Designing an antibody Fv against an Aspergillus ABM domain-containing protein

How can an antibody cover a nonpolar patch while satisfying the polar groups scattered through it? This site on an Aspergillus ABM domain-containing protein poses that problem: a helix, a proline-rich loop and a strand present hydrophobic side chains next to exposed backbone.

Target sequence: MSSDAIYNIVKLVPKPGKYDEVVEAFAALAKHIETHEPKTQIYFAIRPEGTDELIIVEKYTDAANLKEHALTQEFKNFSRRLAPCLAQPPEMKRSKFLTGFDGRSKI

Starting Fv: VH: EVQLVQSGAEVKKPGASVKVSCKASGYNFISNIEHWVRQAPGQGLEWIGGIMKLLDLRFYRRKFQGRVTMTADTSTSTVYMELSSLRSEDTAVYYCARTKDGYLYFDYWGQGTLVTVSS VL: DVQVTQSPSSLSASVGDRVTITCRSSESLVDGNGINRLSWYLHKPGKAPQLLIYEASNRFSGVPDRFSGSGSGTDFTLTISSLQPEDFATYYCQQGKKLPYTFGQGTKVEIK

This is the structural model for those sequences.
Amino acid sequence: MSSDAIYNIVKLVPKPGKYDEVVEAFAALAKHIETHEPKTQIYFAIRPEGTDELIIVEKYTDAANLKEHALTQEFKNFSRRLAPCLAQPPEMKRSKFLTGFDGRSKI
Amino acid sequence: EVQLVQSGAEVKKPGASVKVSCKASGYNFISNIEHWVRQAPGQGLEWIGGIMKLLDLRFYRRKFQGRVTMTADTSTSTVYMELSSLRSEDTAVYYCARTKDGYLYFDYWGQGTLVTVSS
Amino acid sequence: DVQVTQSPSSLSASVGDRVTITCRSSESLVDGNGINRLSWYLHKPGKAPQLLIYEASNRFSGVPDRFSGSGSGTDFTLTISSLQPEDFATYYCQQGKKLPYTFGQGTKVEIK
């Protein structure tokens, strides 16, 4: 149910010259999740205008989904690739749904 | 009430390994970052590394890469630092400390663990 | 690596004195959000370090208002407006802008 859903907002700050590698690493992980982790409902990255940062938006069905995702080899591979590329530890804001919508039926 | 409680003092010989534990309570263990900072006798504070459990990320200071391993046990809210190939200059008090989610400073610290490396 | 250097390395002062400690960074500590990623700690022998000031000028919860932080960019100052007997300690600045996190070498404050 939506009250069990977990939203994460993650900010990544790549080292100079590492932005594209971080994007590539994320894209590979997101592709795997889209194909093999159907309980994960949102998983994309956006770039705040005027920055060299990434904001990742994630939505998991529940805590069990998040735990299963975190245990995958693909996630561990992503983390190993990510760590040397970052100038700072990620900033994470674990959140619950408050109001609004996050999906829309196609017309 | 945030608390970080570390394992007791250790005496080791050169070439051995040590594993220090830090049990966390009073905060969301998964989403926070625990770090290890040491102080050798007569020296200042030195950051060793940190572990972010949520993203399974480990950050190590270059001089410790290859000798340090940081792990976590989420069922007991405990982080571990293992330092291998110990030398006499590794004698220090080892502190665990946390950065709150999204912050870049150490707000709460463990009591410290003295590791003595001697022949 | 970002280096931070404190001055002085030690000082002696009397109760009631105003004490000033400086921290200089090898590069600007202003991050992409305009925040100065510099913090100050108090460390007494046999005890864990204690956070005093974060983000250059914000007092941490429970820290007496005689402690204040100022500065931006590369130059930062910790001020103790009226030194108390319990303020005998070593003080450290720490940069949090870039990994690896680094500390100044420390300033030992001795009470006369």

All structures and binding effects described here come from computation and have yet to be checked by experiment. Binder residues carry H: for the heavy chain or L: for the light chain, target residues have no prefix, and numbering runs sequentially along each chain. Each step modifies the parent sequence, meaning the best design so far, and is compared with it.

1. In CDR-L3, L:K97 hydrogen-bonds to Q88 through its backbone. What does L:K97L do? Result: The replacement is predicted to be tolerated, with no clear gain, and is not kept. Leucine makes the same bond, which plausibly depends little on the side chain.

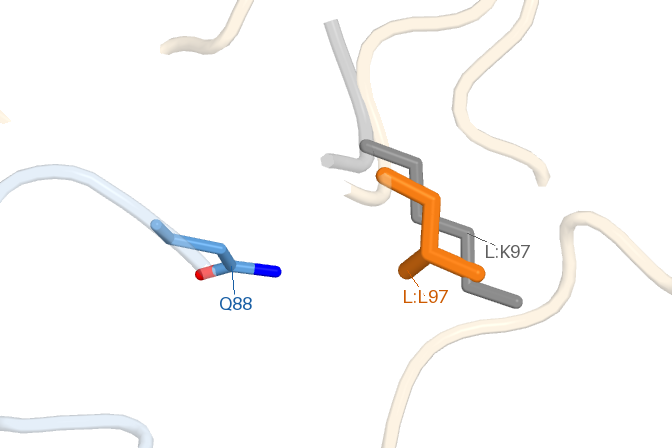
L:K97L beside Q88, with the old side chain gray, the new one orange and target residues blue. Throughout, dashed lines are the polar contacts of just the one model drawn; the text goes by what most predictions agree on, which may be fewer bonds.

2. H:R58 in CDR-H2 only grazes A83. How does H:R58N fare? Result: It is expected neither to help nor to hurt, and the parent sequence stands. Asparagine grazes A83 too, suggesting that neither residue contributes much.

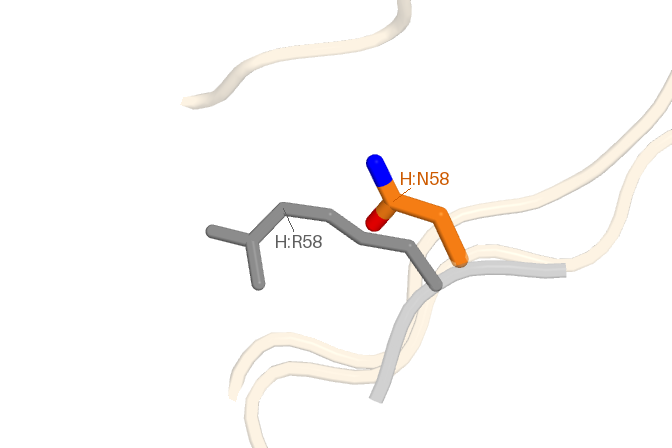
H:R58N, with no target residue near enough to be drawn.

3. L:D31 in CDR-L1 has no persistent contact with the target. What follows from L:D31S? Result: The replacement is predicted to be damaging and is dropped. The variant cannot be placed reliably on the target, so contacts do not explain the loss.

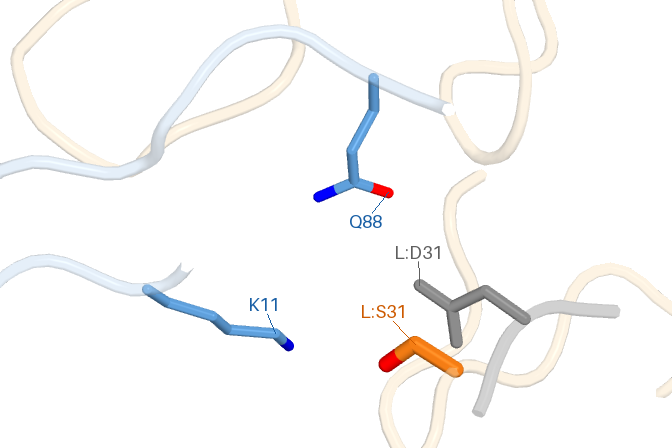
L:D31S, shown with K11 and Q88.

4. H:N28 in CDR-H1 makes no lasting target contact, while H:L57 in CDR-H2 rests against S79, L82, A83 and P90. What is the effect of H:N28G + H:L57H? Result: The pair is expected to hurt, and the parent sequence stays. No dependable binding arrangement emerges. Histidine may be too polar for this largely hydrophobic patch, or glycine may loosen its loop; the effects cannot be separated.

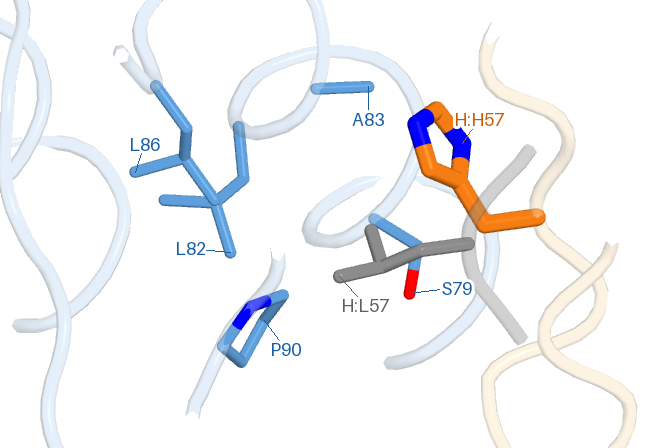
H:L57H among S79, L82, A83, L86 and P90.

5. H:D101 in CDR-H3 lies against M92 and hydrogen-bonds to its backbone on the target strand. What happens with H:D101S? Result: Serine is predicted to be tolerated, leaving the design about level, and is not adopted. The hydrogen bond survives but the packing goes, so any benefit of removing the charge may be offset by lost contact.

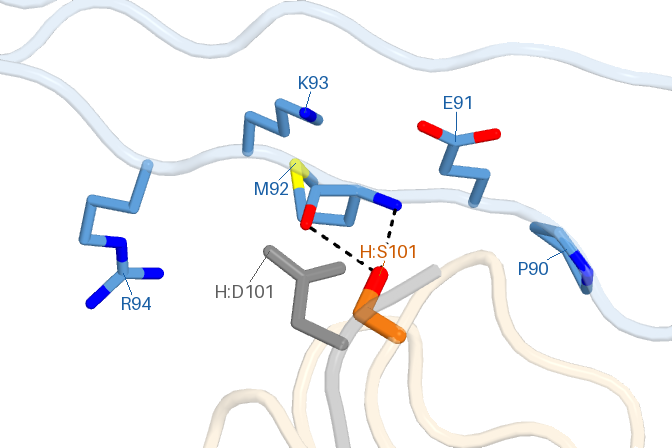
H:D101S alongside the target segment from P90 to R94.

6. Again H:D101 touches M92 and bonds to its backbone. How does H:D101N compare? Result: This is predicted to be strongly advantageous and gives the new parent sequence. Asparagine keeps both interactions; elsewhere, H:L104 gains contact with Q88 and L:Y101 eases away from P89. A neutral amide probably costs less to bury than a carboxylate and can donate a hydrogen bond, while retaining the bulk that serine lacks.

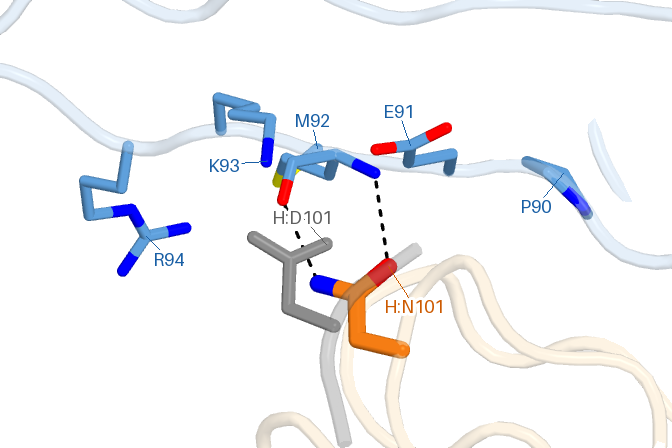
H:D101N alongside the target segment from P90 to R94.

7. L:N33 in CDR-L1 brushes K11, and L:Y101 in CDR-L3 now only brushes P89. What comes of L:N33R + L:Y101I? Result: Together they are expected to hurt, and neither is retained. Arginine forms a salt bridge with E91 but also approaches the positive K11. Isoleucine makes no stable contact, and H:L104 shifts from Q88 to P89. Repulsion, loss of the tyrosine ring, or both may outweigh the salt bridge.

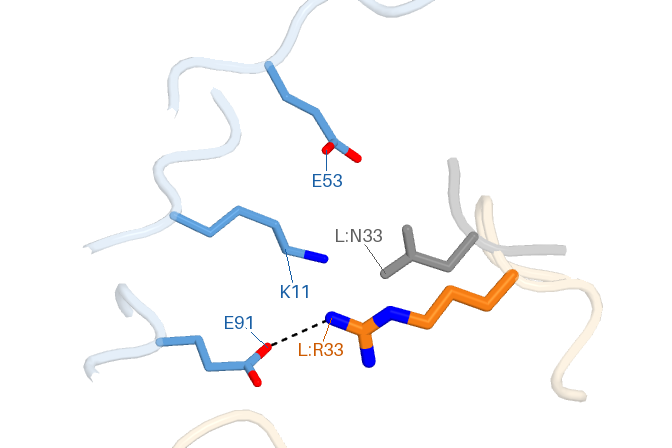
L:N33R with K11, E53 and E91.

8. H:L55 in CDR-H2 contacts F75, P90 and M92, and its backbone bonds to S79. L:L99 in CDR-L3 covers A87, Q88 and P89, with a backbone-to-backbone hydrogen bond to A87. What does H:L55M + L:L99F do? Result: The combination is expected to help, and both replacements enter the parent sequence. Methionine keeps the contacts at its position except F75, and phenylalanine keeps all of leucine's. A flexible chain or a broader ring may fit more closely, but neither can be credited alone.

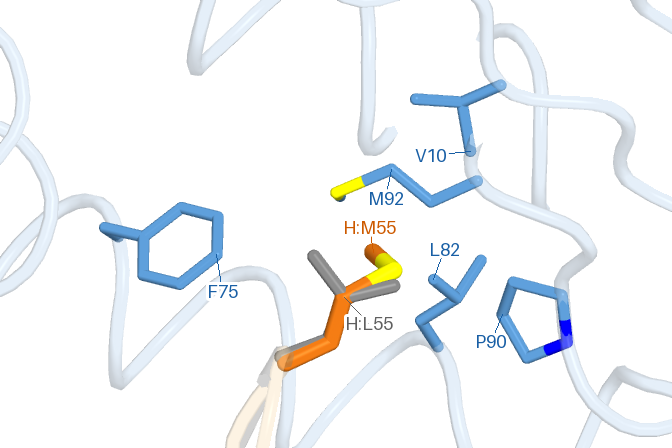
H:L55M with V10, F75, L82, P90 and M92.

9. H:M55 sits against P90 and M92 and bonds to S79, while H:N101 bonds to the M92 backbone. How does H:M55L + H:N101L fare? Result: Predicted to be damaging, the pair is set aside. H:L55 keeps methionine's contacts, but H:L101 loses the hydrogen bond and scarcely reaches M92. H:F59 also releases P89, and both H:L104 and L:K97 lose their hold on Q88. Leucine's inability to replace the amide's bond is a likely cause, though the reversion may contribute.

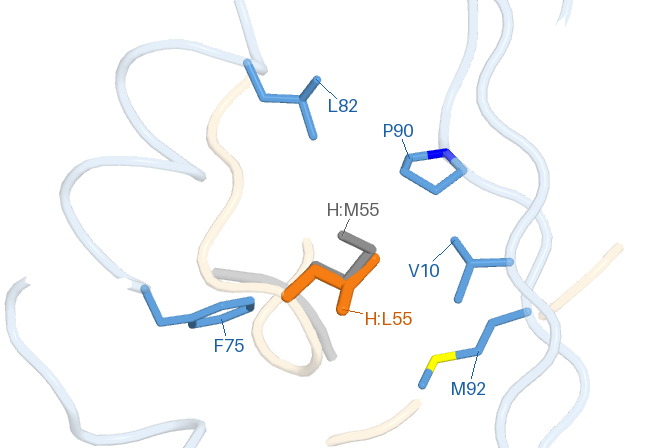
H:M55L with V10, F75, L82, P90 and M92.

10. L:F99 lies across A87, Q88 and P89 and pairs with the A87 backbone. What about L:F99I? Result: Isoleucine is expected to hurt, so phenylalanine stays. The same partners and hydrogen bond remain, leaving the loss unexplained by contacts. Perhaps a flat ring fits this loop better than a beta-branched side chain.

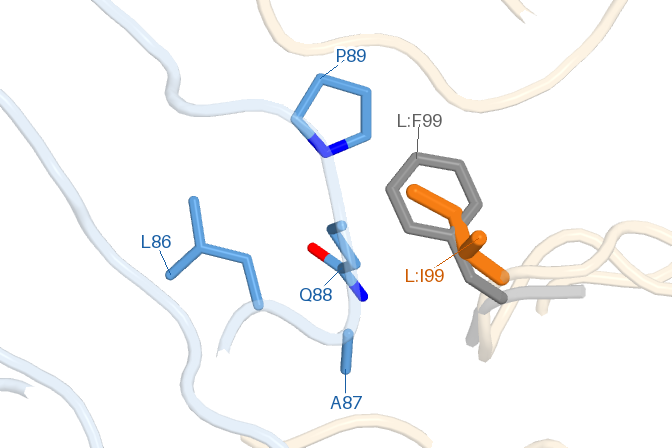
L:F99I beside L86, A87, Q88 and P89.

11. L:F99 holds that same stretch of loop, and nearby L:Y101 lightly touches P89. What is the effect of L:F99H + L:Y101R? Result: This pair is predicted to be severely damaging and is discarded. The modelled complex is too uncertain to assign contacts. Placing a polar ring and a charge beside alanine and proline may be unfavorable, though the share of each is unknown.

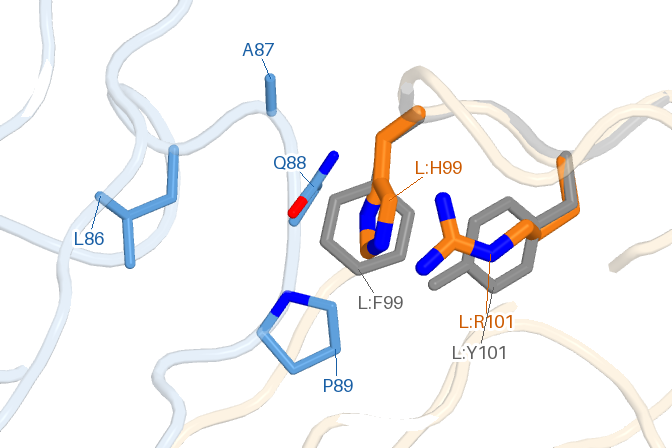
L:F99H + L:Y101R overlaid on the parent's pose, with L86, A87, Q88 and P89.

12. H:I33 in CDR-H1 presses against P89. What happens with H:I33R? Result: Arginine is expected to hurt greatly and is not kept. It trades that packing for a hydrogen bond to the P90 backbone. H:M52 gains contact with M92 and H:F59 with P90, but H:L104 and L:K97 lose their interactions with Q88, and L:D31 comes near the likewise negative E91. The long, charged side chain seems to disturb the fit of both chains.

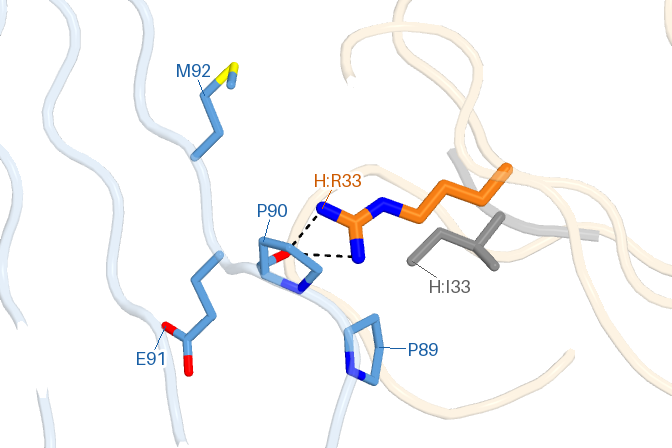
H:I33R with P89, P90, E91 and M92.

13. H:L57 nestles among S79, L82, A83 and P90, between helix and loop. How does H:L57W fare? Result: Tryptophan is predicted to be highly damaging, and leucine remains. No reliable binding geometry is found. The large ring probably exceeds the available space, a reading also compatible with the histidine variant in step 4.

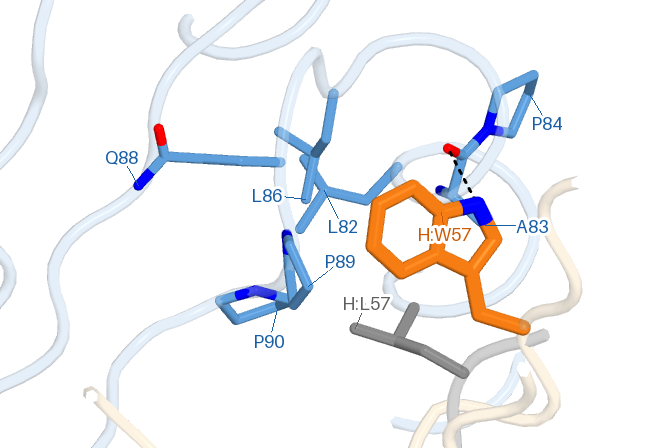
H:L57W with nearby target residues including L82, A83, L86 and P90.

14. H:I33 contacts P89, whereas H:Y103 in CDR-H3 has no regular target partner. What does H:I33L + H:Y103K do? Result: The pair is predicted to be advantageous and joins the parent sequence. Leucine still meets P89, and lysine finds no steady partner, so the contacts do not account for the gain. Different branching against the proline or an indirect effect on CDR-H3 could be responsible.

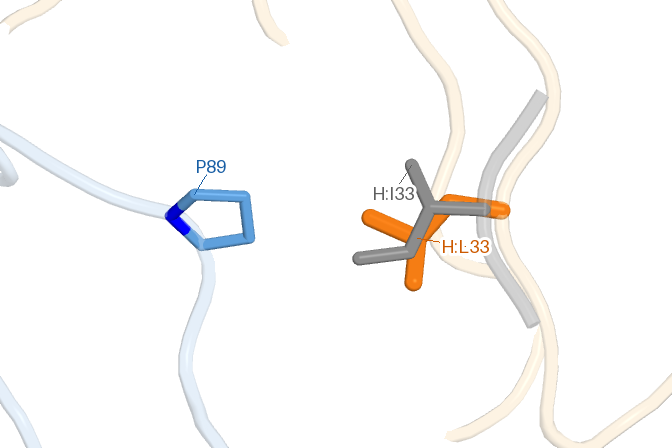
H:I33L next to P89.

15. H:D56 in CDR-H2 skims K76 and S79, and L:Y101 skims P89. What follows from H:D56S + L:Y101I? Result: These replacements are expected to hurt badly, and the parent sequence is unchanged. Serine grazes only S79, and isoleucine has no consistent contact. H:N101 gains packing against E91 and M92, while L:K97 loses its bond to Q88. The aspartate may offer attraction to K76, and the tyrosine may support neighboring loops, but neither role is isolated.

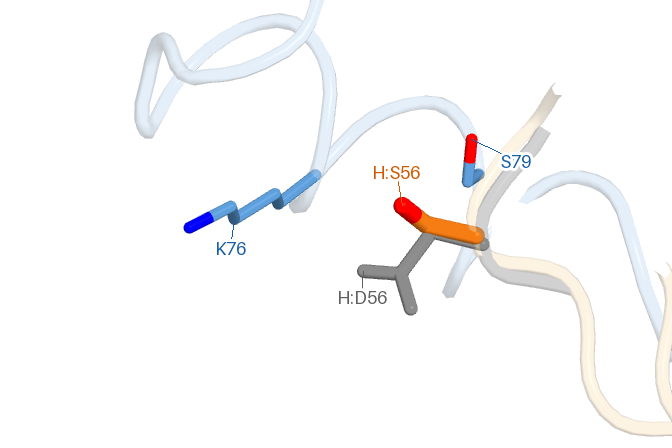
H:D56S with K76 and S79.

The best design overall comes from step 14. It carries H:I33L + H:L55M + H:D101N + H:Y103K + L:L99F and is predicted to be far better than the start, with a confidently modelled interface.

Final Fv: VH: EVQLVQSGAEVKKPGASVKVSCKASGYNFISNLEHWVRQAPGQGLEWIGGIMKLMDLRFYRRKFQGRVTMTADTSTSTVYMELSSLRSEDTAVYYCARTKNGKLYFDYWGQGTLVTVSS VL: DVQVTQSPSSLSASVGDRVTITCRSSESLVDGNGINRLSWYLHKPGKAPQLLIYEASNRFSGVPDRFSGSGSGTDFTLTISSLQPEDFATYYCQQGKKFPYTFGQGTKVEIK

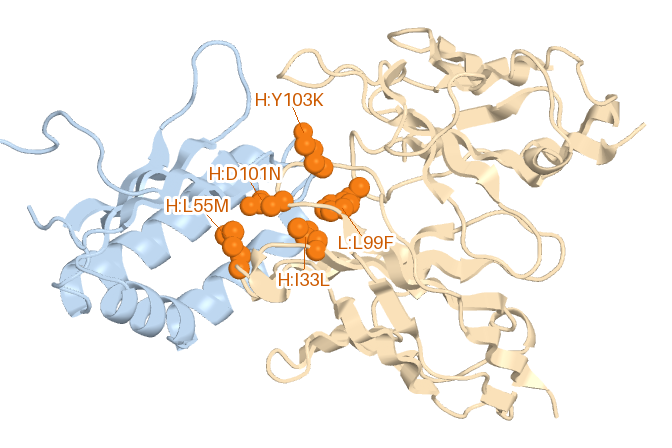
The whole final complex, with the target pale blue, the binder pale orange and side chains that differ from the start as orange spheres.

The predictions favor a close hydrophobic cover over P89, P90 and M92. H:L33, H:F59, H:L104 and L:F99 surround P89, while H:M52, H:L54 and H:M55 spread over P90 and M92, and H:L57 links the loop to the helix. Medium aliphatic side chains suit H:33 and H:57, and phenylalanine is preferred to isoleucine at L:99. The individual benefits of H:L33, H:M55, H:K103 and L:F99 over the starting residues remain uncertain, because they arrive in pairs.

The favored hydrogen bonds all involve backbone: that of H:M55 with S79, of L:K97 with Q88, of L:F99 with A87, and of the target's M92 with H:101. A neutral amide at H:101 gives the clearest predicted gain from a single replacement.

The predictions argue against arginine at H:33 and a bulky ring at H:57 and, less directly, against polar or charged replacements at L:99 and L:101. They also favor keeping L:D31, and probably H:D56 and L:Y101, despite how little these residues touch the target.